Q: What chemical problem does this site pose for an antibody?

A: The target is a stress-response A/B barrel domain-containing protein from Eubacteriales. Its site is mixed: helices show small alanines beside glutamines and an acid, a loop offers polar side chains and open backbone, and nearby strands add valine, histidine and another acid. A binder has to fill shallow greasy patches while still pairing the polar groups around them. Structures and binding changes alike are computed, the changes from how a structure prediction model scores each mutant's interface; nothing here is measured.

Q: These are the sequences. Where does the starting antibody touch?
Target: MVRHIVSWNFKPELTEQQRKELAAQVVEQLNALQGQIPGLVHIQAHCPPMDSSNCDLVLYSEVSCPEDLPAYQNHPAHQAVLPLIKENFCDRRCCDF
Starting antibody, HC and LC variable domains: VH: QVQLVQSGAEVKKPGASVKVSCKASGYTFTIYALSWVRQAPGQGLEWMGVILNGGVTLYAQKLQGRVTMTTDTSTSTAYMELRSLRSDDTAVYYCARRKSTAFDVWGQGTTVTVSS VL: DIQMTQSPSSLSASVGDRVTITCRASEDIYDYLSWYQQKPGKAPKLLIYAADNLQTGVPSRFSGSGSGTDFTLTISSLQPEDFATYYCQQFYRGTTFGQGTKLEIK

Structure prediction before any mutation:
């Protein structure tokens, strides 16, 4: 079991209204990957996470084994979400354990 | 008000194709994935597939090669086309919106009858 | 494929009864289970998501429980409008519905 945790911030030029719309879109598109990718055991996104957090978007995921992490990341369903994230978010941090 | 409104009933002959539409309103169409589910007369629910954002589709193995699911984001409409129809494709066809881990909104259903 | 098996296939009960319907998954699906109600000639309606969360607008007499492979839908005090067929459905790997449980009011 590999736990793959990623966080980002909104790009600073986004308005509050844009942030609200993007939050709903990115969370639902990431959560919709549940059940769709071989080796992906759990996936859950939060935007925003709890107020104690210092990031704007968090993705928690678990994959069955280390080989399944690149398989998940390269899967077409995951790849299709990336443009939304890359266009609107920055400061990516990643922790695998 | 969130709604999925489907196209009308269809009667087809074996070997033909059918294309069912599902028009979404009351929400931002591109936020949620849509699935198609069918129900043969007197039977349970059978998942057919999903179209995810960006046009990525996943189909039930039983239907691979016979089904195509598409969307038109400019009209907030999803489509399901089933080809090479057989009599056991007679069913009510539903579109359903995926929110998180459930189907929270369903279309009214489209009856497709396949008969000689 | 993950198979979902409901019990019983049908049952009859009286208004005011407590009714339980079970759903068993062929493998661990954690809490990735939802329950639907379907009345004749109508589309299914979501009742419960993530095993035990009540959908907005659904009466509090409905509740869900379970995790892993064994799940239960409970109607605490049966009402006449609860005459329907009930389906469980998993979202853990692919999507599979149970075969349904028909609830008839005596």
């Amino acid at each position: 079991m590999v736990r793959h945790i990623v966080s980002w911030n909104f790009k600073p030029e986004l308005t509050e209204q844009q942030r609200k719309e993007l939050a709903a879109q990115v969370v639902e598109q990431l959560n919709a990957l549940q059940g769709q990718i071989p080796g992906l055991v759990h996936i859950q996104a939060h935007c925003p996470p709890m107020d104690s957090s210092n990031c704007d978007l968090v993705l928690y995921s678990e994959v069955s084994c280390p080989e399944d992490l690149p398989a998940y990341q390269n899967h077409p369903a995951h790849q299709a979400v990336l443009p939304l994230i890359k266009e609107n978010f920055c400061d990516r941090r990643c922790c695998d354990f | 008000q969130v709604q999925l409104v489907q196209s009308g009933a269809e009667v087809k002959k074996p070997g033909a194709s059918v294309k069912v539409s599902c028009k979404a309103s009351g929400y931002t169409f591109t936020i949620y994935a849509l699935s198609w589910v069918r129900q043969a007369p007197g039977q349970g629910l059978e998942w057919m597939g999903v179209i995810l954002n960006g046009g990525v589709t996943l189909y039930a193995q039983k239907l691979q090669g016979r089904v195509t699911m598409t969307t038109d984001t400019s009209t907030s409409t999803a489509y399901m086309e089933l080809r090479s129809l057989r009599s056991d494709d007679t069913a009510v066809y539903y579109c359903a919106r995926r929110k998180s881990t459930a189907f929270d909104v369903w279309g009214q259903g489209t009856t497709v009858t396949v008969s000689s | 494929d993950i198979q979902m098996t409901q019990s019983p296939s049908s049952l009859s009960a009286s208004v005011g009864d407590r009714v339980t319907i079970t759903c068993r998954a062929s493998e661990d699906i954690y809490d990735y289970l939802s329950w639907y109600q379907q009345k004749p000639g109508k589309a299914p309606k979501l009742l419960i998501y993530a095993a035990d969360n009540l959908q907005t607008g659904v009466p509090s007499r409905f509740s869900g429980s379970g995790s892993g492979t064994d799940f239960t839908l409970t109607i605490s005090s049966l009402q006449p409008e609860d005459f329907a067929t009930y389906y469980c459905q998993q979202f853990y790997r692919g999507t599979t519905f149970g075969q349904g449980t028909k609830l008839e009011i005596k």

A: Numbering runs sequentially along each chain. In the model, HC I31 and Y32 pack on the helix at A24, Q25 and E28, N53 on Q29, V56 on P76 and A77, and L58 on Q36. HC R98 packs on A32, and its side chain H-bonds to the backbone of Q34. LC Y30 and Y32 reach H42, LC Y92 lies on V41, and LC G94 pairs backbone to backbone with G35. This antibody is the first reference.

Q: Take HC L52V, in CDR-H2. L52 only grazes target A32 and A77. Is the edit tolerated without loss of affinity?

A: No, predicted affinity drops sharply, and the reference stands. V52 has no steady target contact, and HC I31 loses A24. The shorter side chain probably no longer reaches the alanines, though such light contacts don't explain so large a drop.

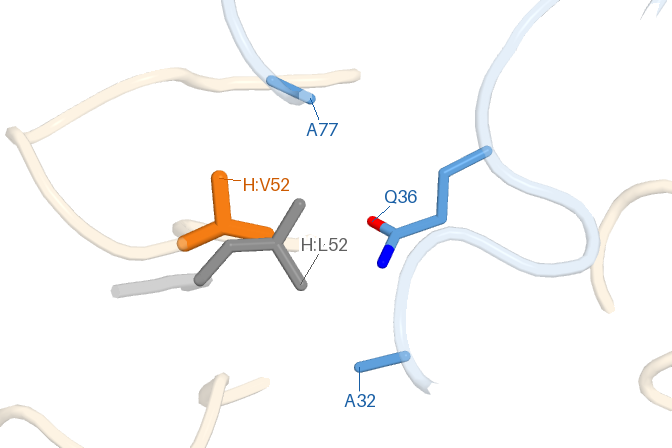
HC L52V beside target A32, Q36 and A77, with the old side chain in gray, the new one in orange and the target's residues in blue. Only one of the repeated predictions is pictured each time, with dashes for its possible hydrogen bonds; some don't hold up in repeat predictions, and the text doesn't count them.

Q: Next, HC N53S+L58D+R98K. N53 packs on target Q29, L58 on Q36, and R98 on A32 while bonding to the Q34 backbone. Does this mutant bind better or worse than the reference?

A: Worse, by prediction, so it is dropped. S53 gains an H-bond to Q29, but D58 merely grazes Q36, and K98 keeps the Q34 bond without the A32 packing. Swapping a greasy leucine for a charged aspartate is a plausible cost, but the three edits can't be separated.

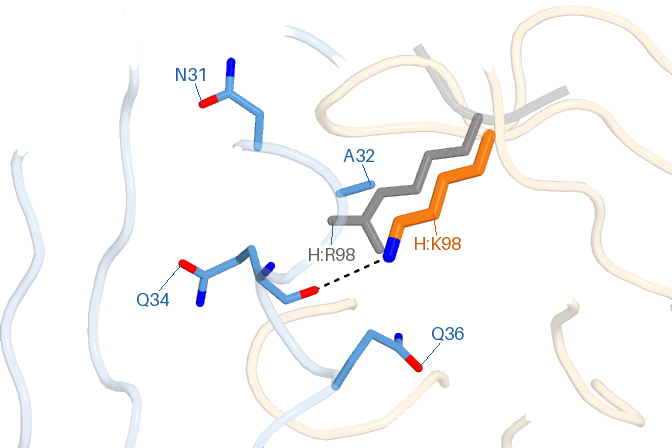
HC R98K beside target N31, A32, Q34 and Q36.

Q: Now LC Y92F, in CDR-L3. Y92 packs on target V41, and its backbone H-bonds to Q34. Does the edit raise binding?

A: It does, in the prediction, and F92 joins the reference. Both contacts remain. The tyrosine's hydroxyl had no listed partner, so losing a polar group beside a valine is the likely gain.

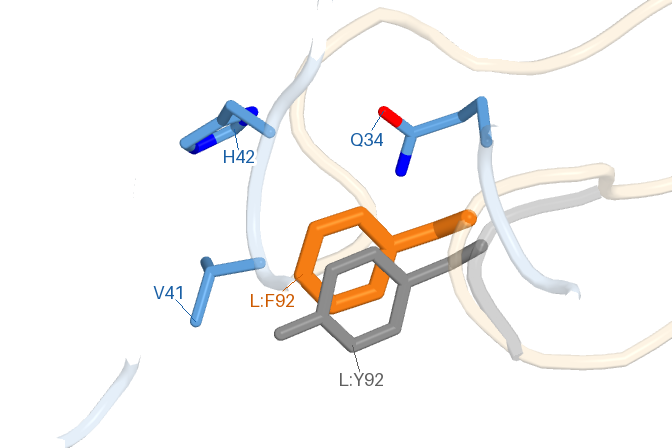
LC Y92F beside target Q34, V41 and H42.

Q: Give me a call on HC I31F+G54K: keep, cut, or indifferent? I31, in CDR-H1, packs on target A24, Q25 and E28; G54, in CDR-H2, grazes A80.

A: Indifferent; predicted binding is about flat, and the reference keeps I31 and G54. F31 holds only Q25, while K54 now packs on A80, as does HC N53. Contacts lost at one end may be offset by those gained at the other.

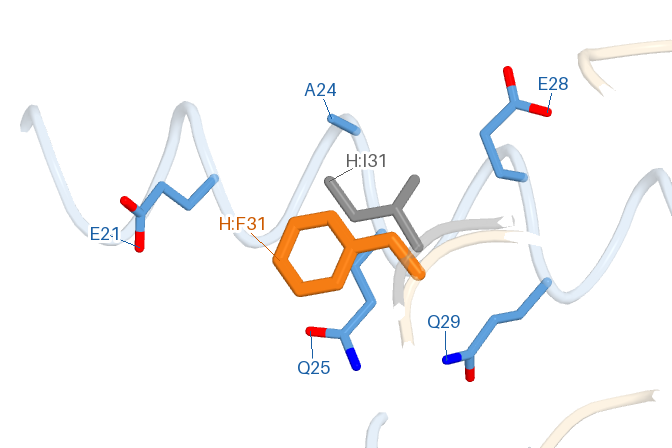
HC I31F beside target E21, A24, Q25, E28 and Q29.

Q: Were the binder to carry HC S100G+T101N and LC Y32V, how would it fare? S100 H-bonds to target E28 through its backbone, T101 has no steady contact, and LC Y32 both packs on and H-bonds to Q34 and H42.

A: Likely on par with the reference, which stays unchanged. G100 keeps its backbone bond, N101 grazes N31 and Q34, and V32 merely grazes Q34 and H42. LC Y30 picks up an H-bond to E62, which may help make up for the lost tyrosine.

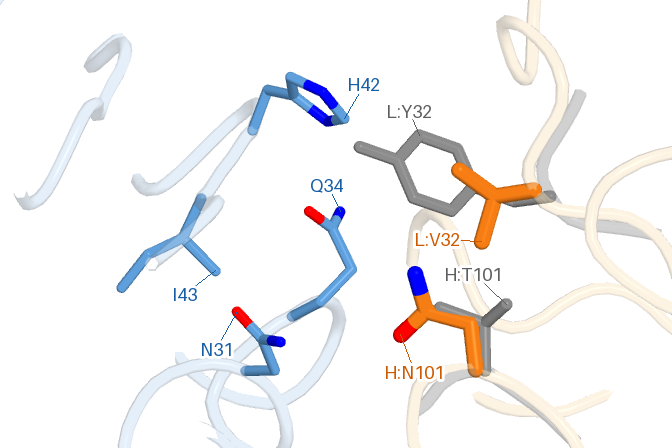
LC Y32V and HC T101N beside target N31, Q34, H42 and I43.

Q: Predict the consequence of HC Y32F+L52P with LC Y32I. HC Y32 packs on target E28, L52 grazes A32, L33 and A77, and LC Y32 holds Q34 and H42.

A: Probably much weaker engagement, so none of it is kept. The model doesn't settle on a reliable placement for this mutant, which leaves no new contacts to interpret. Proline restricts the backbone and may disturb the CDR-H2 loop, but any of the three could be to blame.

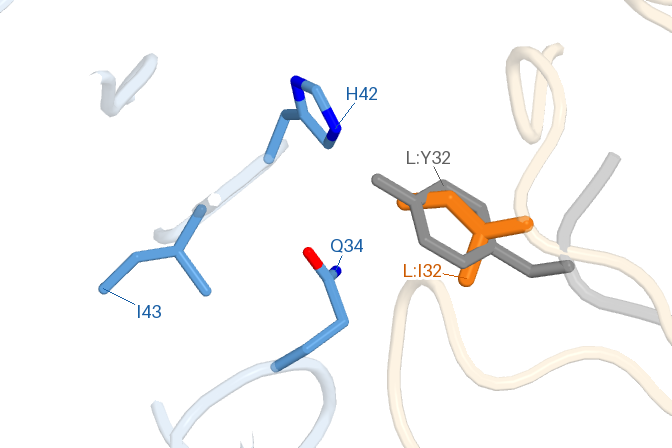
LC Y32I beside target Q34, H42 and I43.

Q: Is HC V56I with LC Y30H+G94L tolerated without loss of affinity? V56 packs on target P76 and A77, LC Y30 on H42, and LC G94 pairs with the G35 backbone.

A: No, a large loss is predicted, and the reference stands. I56 keeps both contacts and L94 keeps its backbone bond, but H30 only grazes H42. The smaller ring may fill that spot less well; the contacts don't account for the full drop or divide it among the edits.

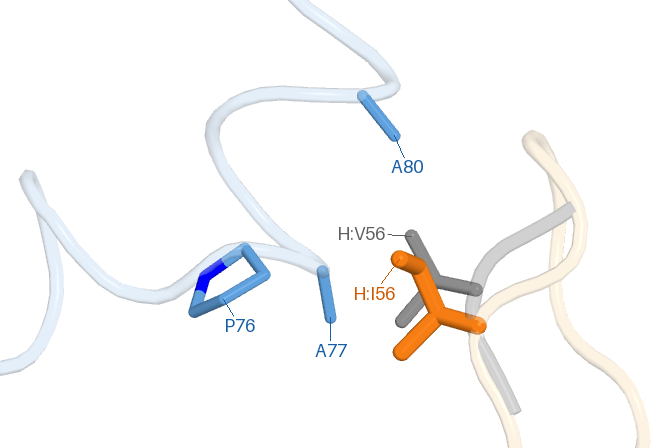
HC V56I beside target P76, A77 and A80.

Q: Next, HC N53Q+V56T+K99V. N53 packs on target Q29, V56 on P76 and A77, and K99, in CDR-H3, grazes E28. Better or worse than the reference?

A: Far worse, by prediction, and it is set aside. Q53 still packs on Q29 and its side chain bonds to the E28 backbone, but T56 loses P76, V99 only grazes E28, and HC T30 loses its backbone bond to Q29. Threonine is more polar than valine, a poorer match for proline and alanine, though the blame is shared.

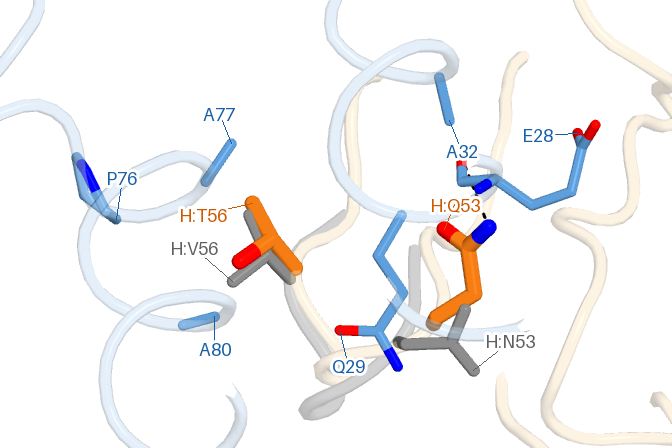
HC V56T and N53Q beside target E28, Q29, A32, P76, A77 and A80.

Q: Does HC Y32H+R98A with LC Y32H raise binding? HC Y32 packs on target E28, R98 packs on A32 and bonds to the backbone of A32 and Q34, and LC Y32 holds Q34 and H42.

A: It doesn't; the prediction is a large drop, and the reference stays. HC H32 still packs on E28, and LC H32 keeps Q34 and gains the V41 backbone but loses H42. A98 touches nothing steadily. Alanine has neither arginine's charge nor its length, which likely contributes, though the trio was only modelled together.

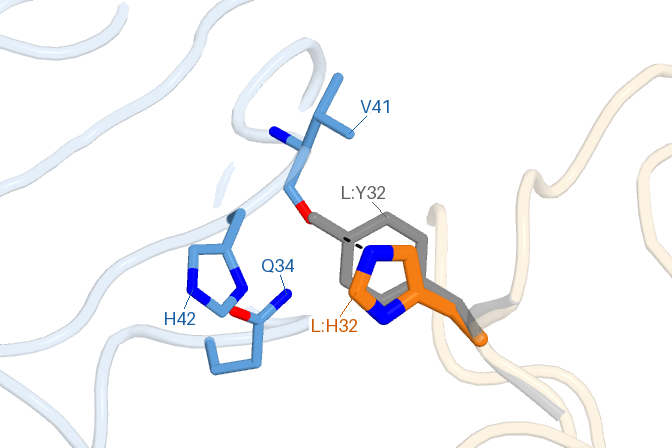
LC Y32H beside target Q34, V41 and H42, with the old binder laid onto the new pose.

Q: Give me a call on HC G54K with LC Y30R+F91M. G54 grazes target A80, LC Y30 packs on H42, and LC F91, in CDR-L3, grazes Q34 and G35.

A: Keep; binding is predicted to improve, and all three enter the reference. K54 packs on A80, R30 H-bonds to H42 and forms a salt bridge with E62, and M91 still only grazes. LC F92 gains a backbone pairing with G35, while LC Y32 loses its bond to Q34. Opposite charges meeting at E62 is the likeliest help, but no mutant isolates it.

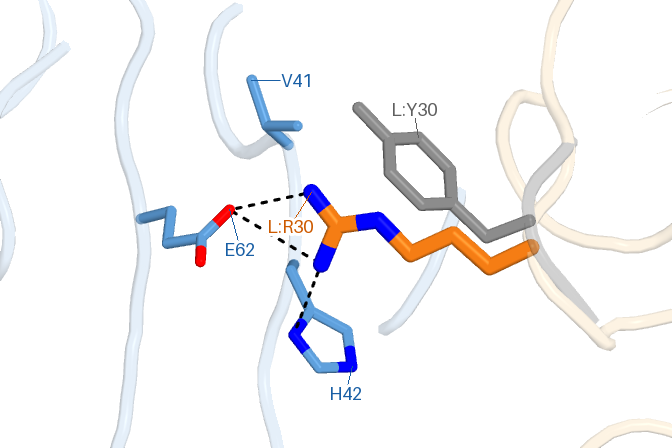
LC Y30R beside target V41, H42 and E62.

Q: Were the binder to carry HC N53A+T101N, how would it fare? N53 packs on and H-bonds to target Q29 and bonds to the A80 backbone; T101 grazes Q34.

A: Likely better than the reference, so A53 and N101 are carried forward. A53 keeps only the Q29 packing, and N101 grazes N31, A32 and Q34. HC L52 loses Q36 and V56 loses P76. The contacts don't explain the gain; perhaps a small nonpolar residue is simply easier to bury at 53.

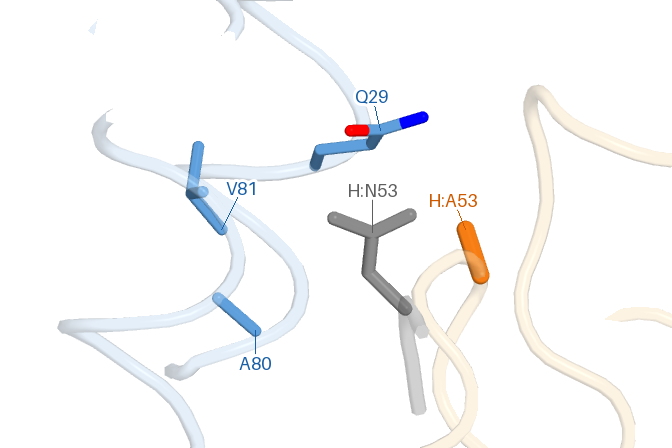
HC N53A beside target Q29, A80 and V81.

Q: Predict the consequence of HC K54L with LC R30T+F92M. K54 packs on target A80, R30 holds H42 and E62, and F92 packs on V41 with backbone bonds to Q34 and G35.

A: Probably weaker engagement, and the reference stays. L54 packs on Q29, A80 and V81, and LC Y32 regains Q34, but T30 has no steady contact and M92 loses G35. Losing the charge opposite E62 fits the drop, though the other edits may share it.

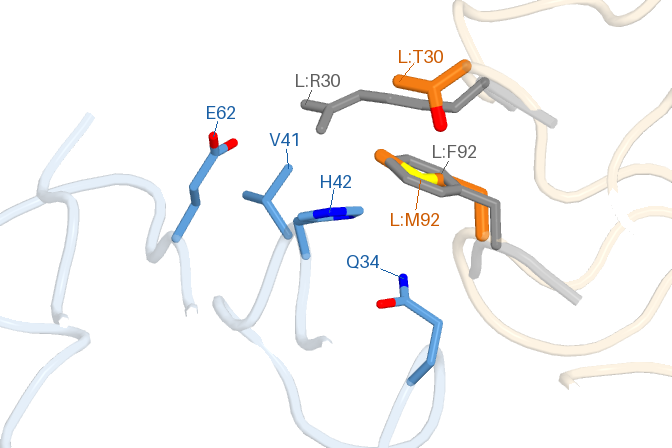
LC F92M and R30T beside target Q34, V41, H42 and E62.

Q: Is LC R30N+M91T+F92L tolerated without loss of affinity? R30 bonds to target H42 and E62, M91 grazes Q34 and G35, and F92 packs on V41.

A: No, affinity is predicted to fall, and nothing is kept. N30 packs on H42 without reaching E62, T91 still grazes, and L92 keeps both backbone bonds but not V41. LC Y32 regains Q34, while HC R98 loses A32. Uncharged asparagine can't replace the salt bridge, a likely part of the loss.

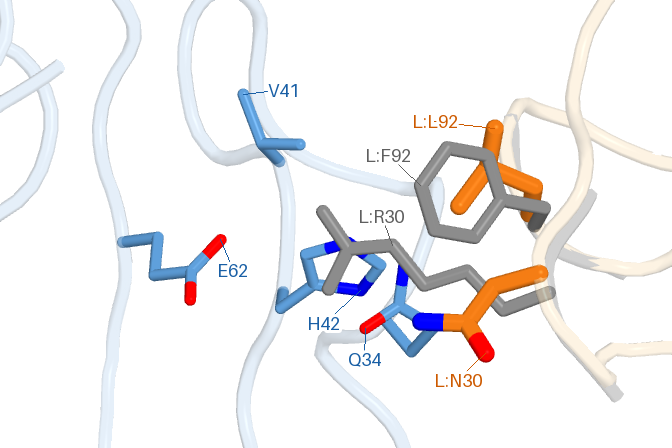
LC F92L and R30N beside target Q34, V41, H42 and E62.

Q: Now HC Y32I with LC M91R. HC Y32 packs on target E28; LC M91 grazes Q34 and G35. Better or worse than the reference?

A: Worse, by prediction, so both edits are dropped. R91 bonds to the Q34 backbone and packs on Q36, yet I32 only grazes E28, HC T30 and A53 lose Q29, and HC I31 loses E28. Isoleucine lacks tyrosine's broad ring, which may loosen this helix contact despite the gains elsewhere.

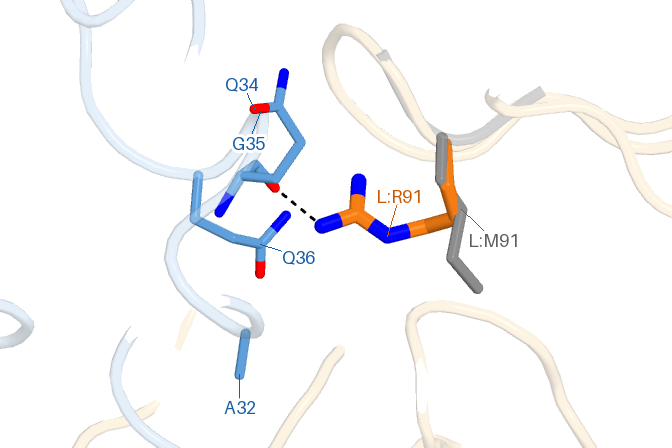
LC M91R beside target A32, Q34, G35 and Q36.

Q: Does HC I31F+S100G raise binding? I31 packs on target Q25 and E28, and S100 bonds to E28 through its backbone.

A: It doesn't; predicted binding is flat, and the reference keeps I31 and S100. F31 holds Q25 but not E28, and G100 keeps its bond. HC L52, A53 and V56 gain A32, A80 and P76, perhaps balancing the loss. Glycine can serve at 100 because the backbone makes that bond.

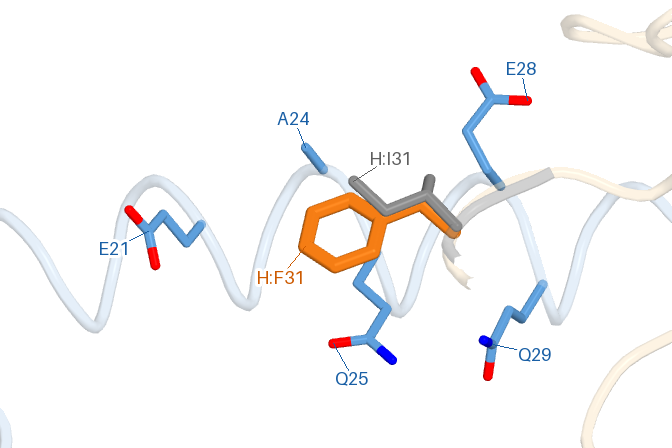
HC I31F beside target E21, A24, Q25, E28 and Q29.

Q: Give me a call on HC T30S+N101D: keep, cut, or indifferent? T30 bonds to target Q29 through its backbone, and N101 grazes N31, A32 and Q34.

A: Indifferent; binding is predicted to be about equal, and the reference is unchanged. S30 keeps the backbone bond, and D101 still grazes N31 and Q34. Neither position leans much on its side chain, which probably explains the tolerance.

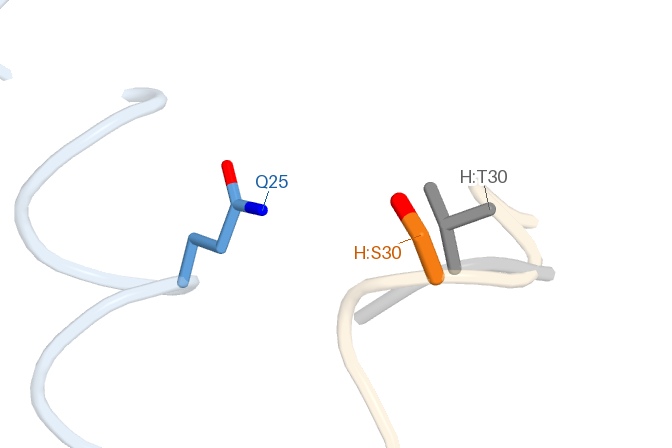
HC T30S beside target Q25.

Q: Which design stands as the overall best?

A: The reference carrying HC N53A, G54K and T101N with LC Y30R, F91M and Y92F. It is predicted to bind far better than the starting antibody.
Best design: VH: QVQLVQSGAEVKKPGASVKVSCKASGYTFTIYALSWVRQAPGQGLEWMGVILAKGVTLYAQKLQGRVTMTTDTSTSTAYMELRSLRSDDTAVYYCARRKSNAFDVWGQGTTVTVSS VL: DIQMTQSPSSLSASVGDRVTITCRASEDIRDYLSWYQQKPGKAPKLLIYAADNLQTGVPSRFSGSGSGTDFTLTISSLQPEDFATYYCQQMFRGTTFGQGTKLEIK

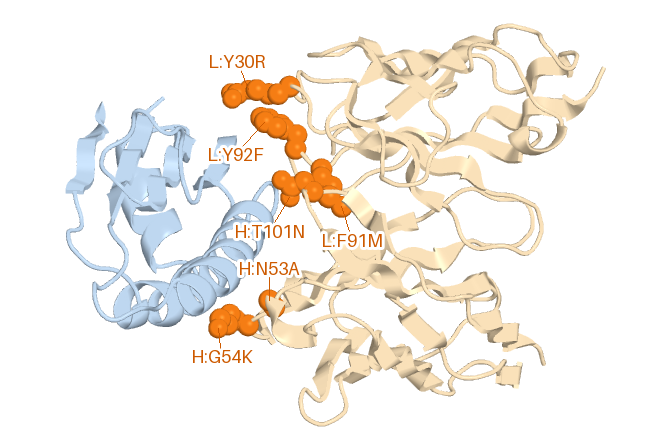
The whole final complex, with the target in pale blue, the binder in pale orange and the side chains that differ from the start as orange spheres.

Q: So what does this target want from a binder?

A: The predictions favor a greasy, well-fitted HC. The clearest lesson is leucine at HC 52: valine alone costs a great deal, and proline appears in another large loss. Valine at 56 looks worth keeping, since isoleucine and threonine both sit in poor combinations. So does tyrosine at HC 32, where phenylalanine, histidine and isoleucine all do. At 53, small nonpolar alanine is favored over serine or glutamine, and lysine at 54 can lie along A80, though all of these came with other edits.

At HC 98, arginine serves A32 and the Q34 backbone; lysine and alanine appear only in losing mutants. On LC, phenylalanine at 92 beats tyrosine in a direct comparison, while methionine and leucine fall in weaker groups. Arginine at LC 30 suits H42 and acidic E62; histidine, threonine and asparagine all appear in losses. Tyrosine at LC 32 is the safer choice, although valine once passes without harm.

HC 30, 31, 100 and 101 look forgiving. Avoid trimming L52 or giving up the positive charge facing E62, and be wary of an acid at HC 58. Extra contacts alone are no guarantee: LC M91R gains some within a mutant predicted to be worse.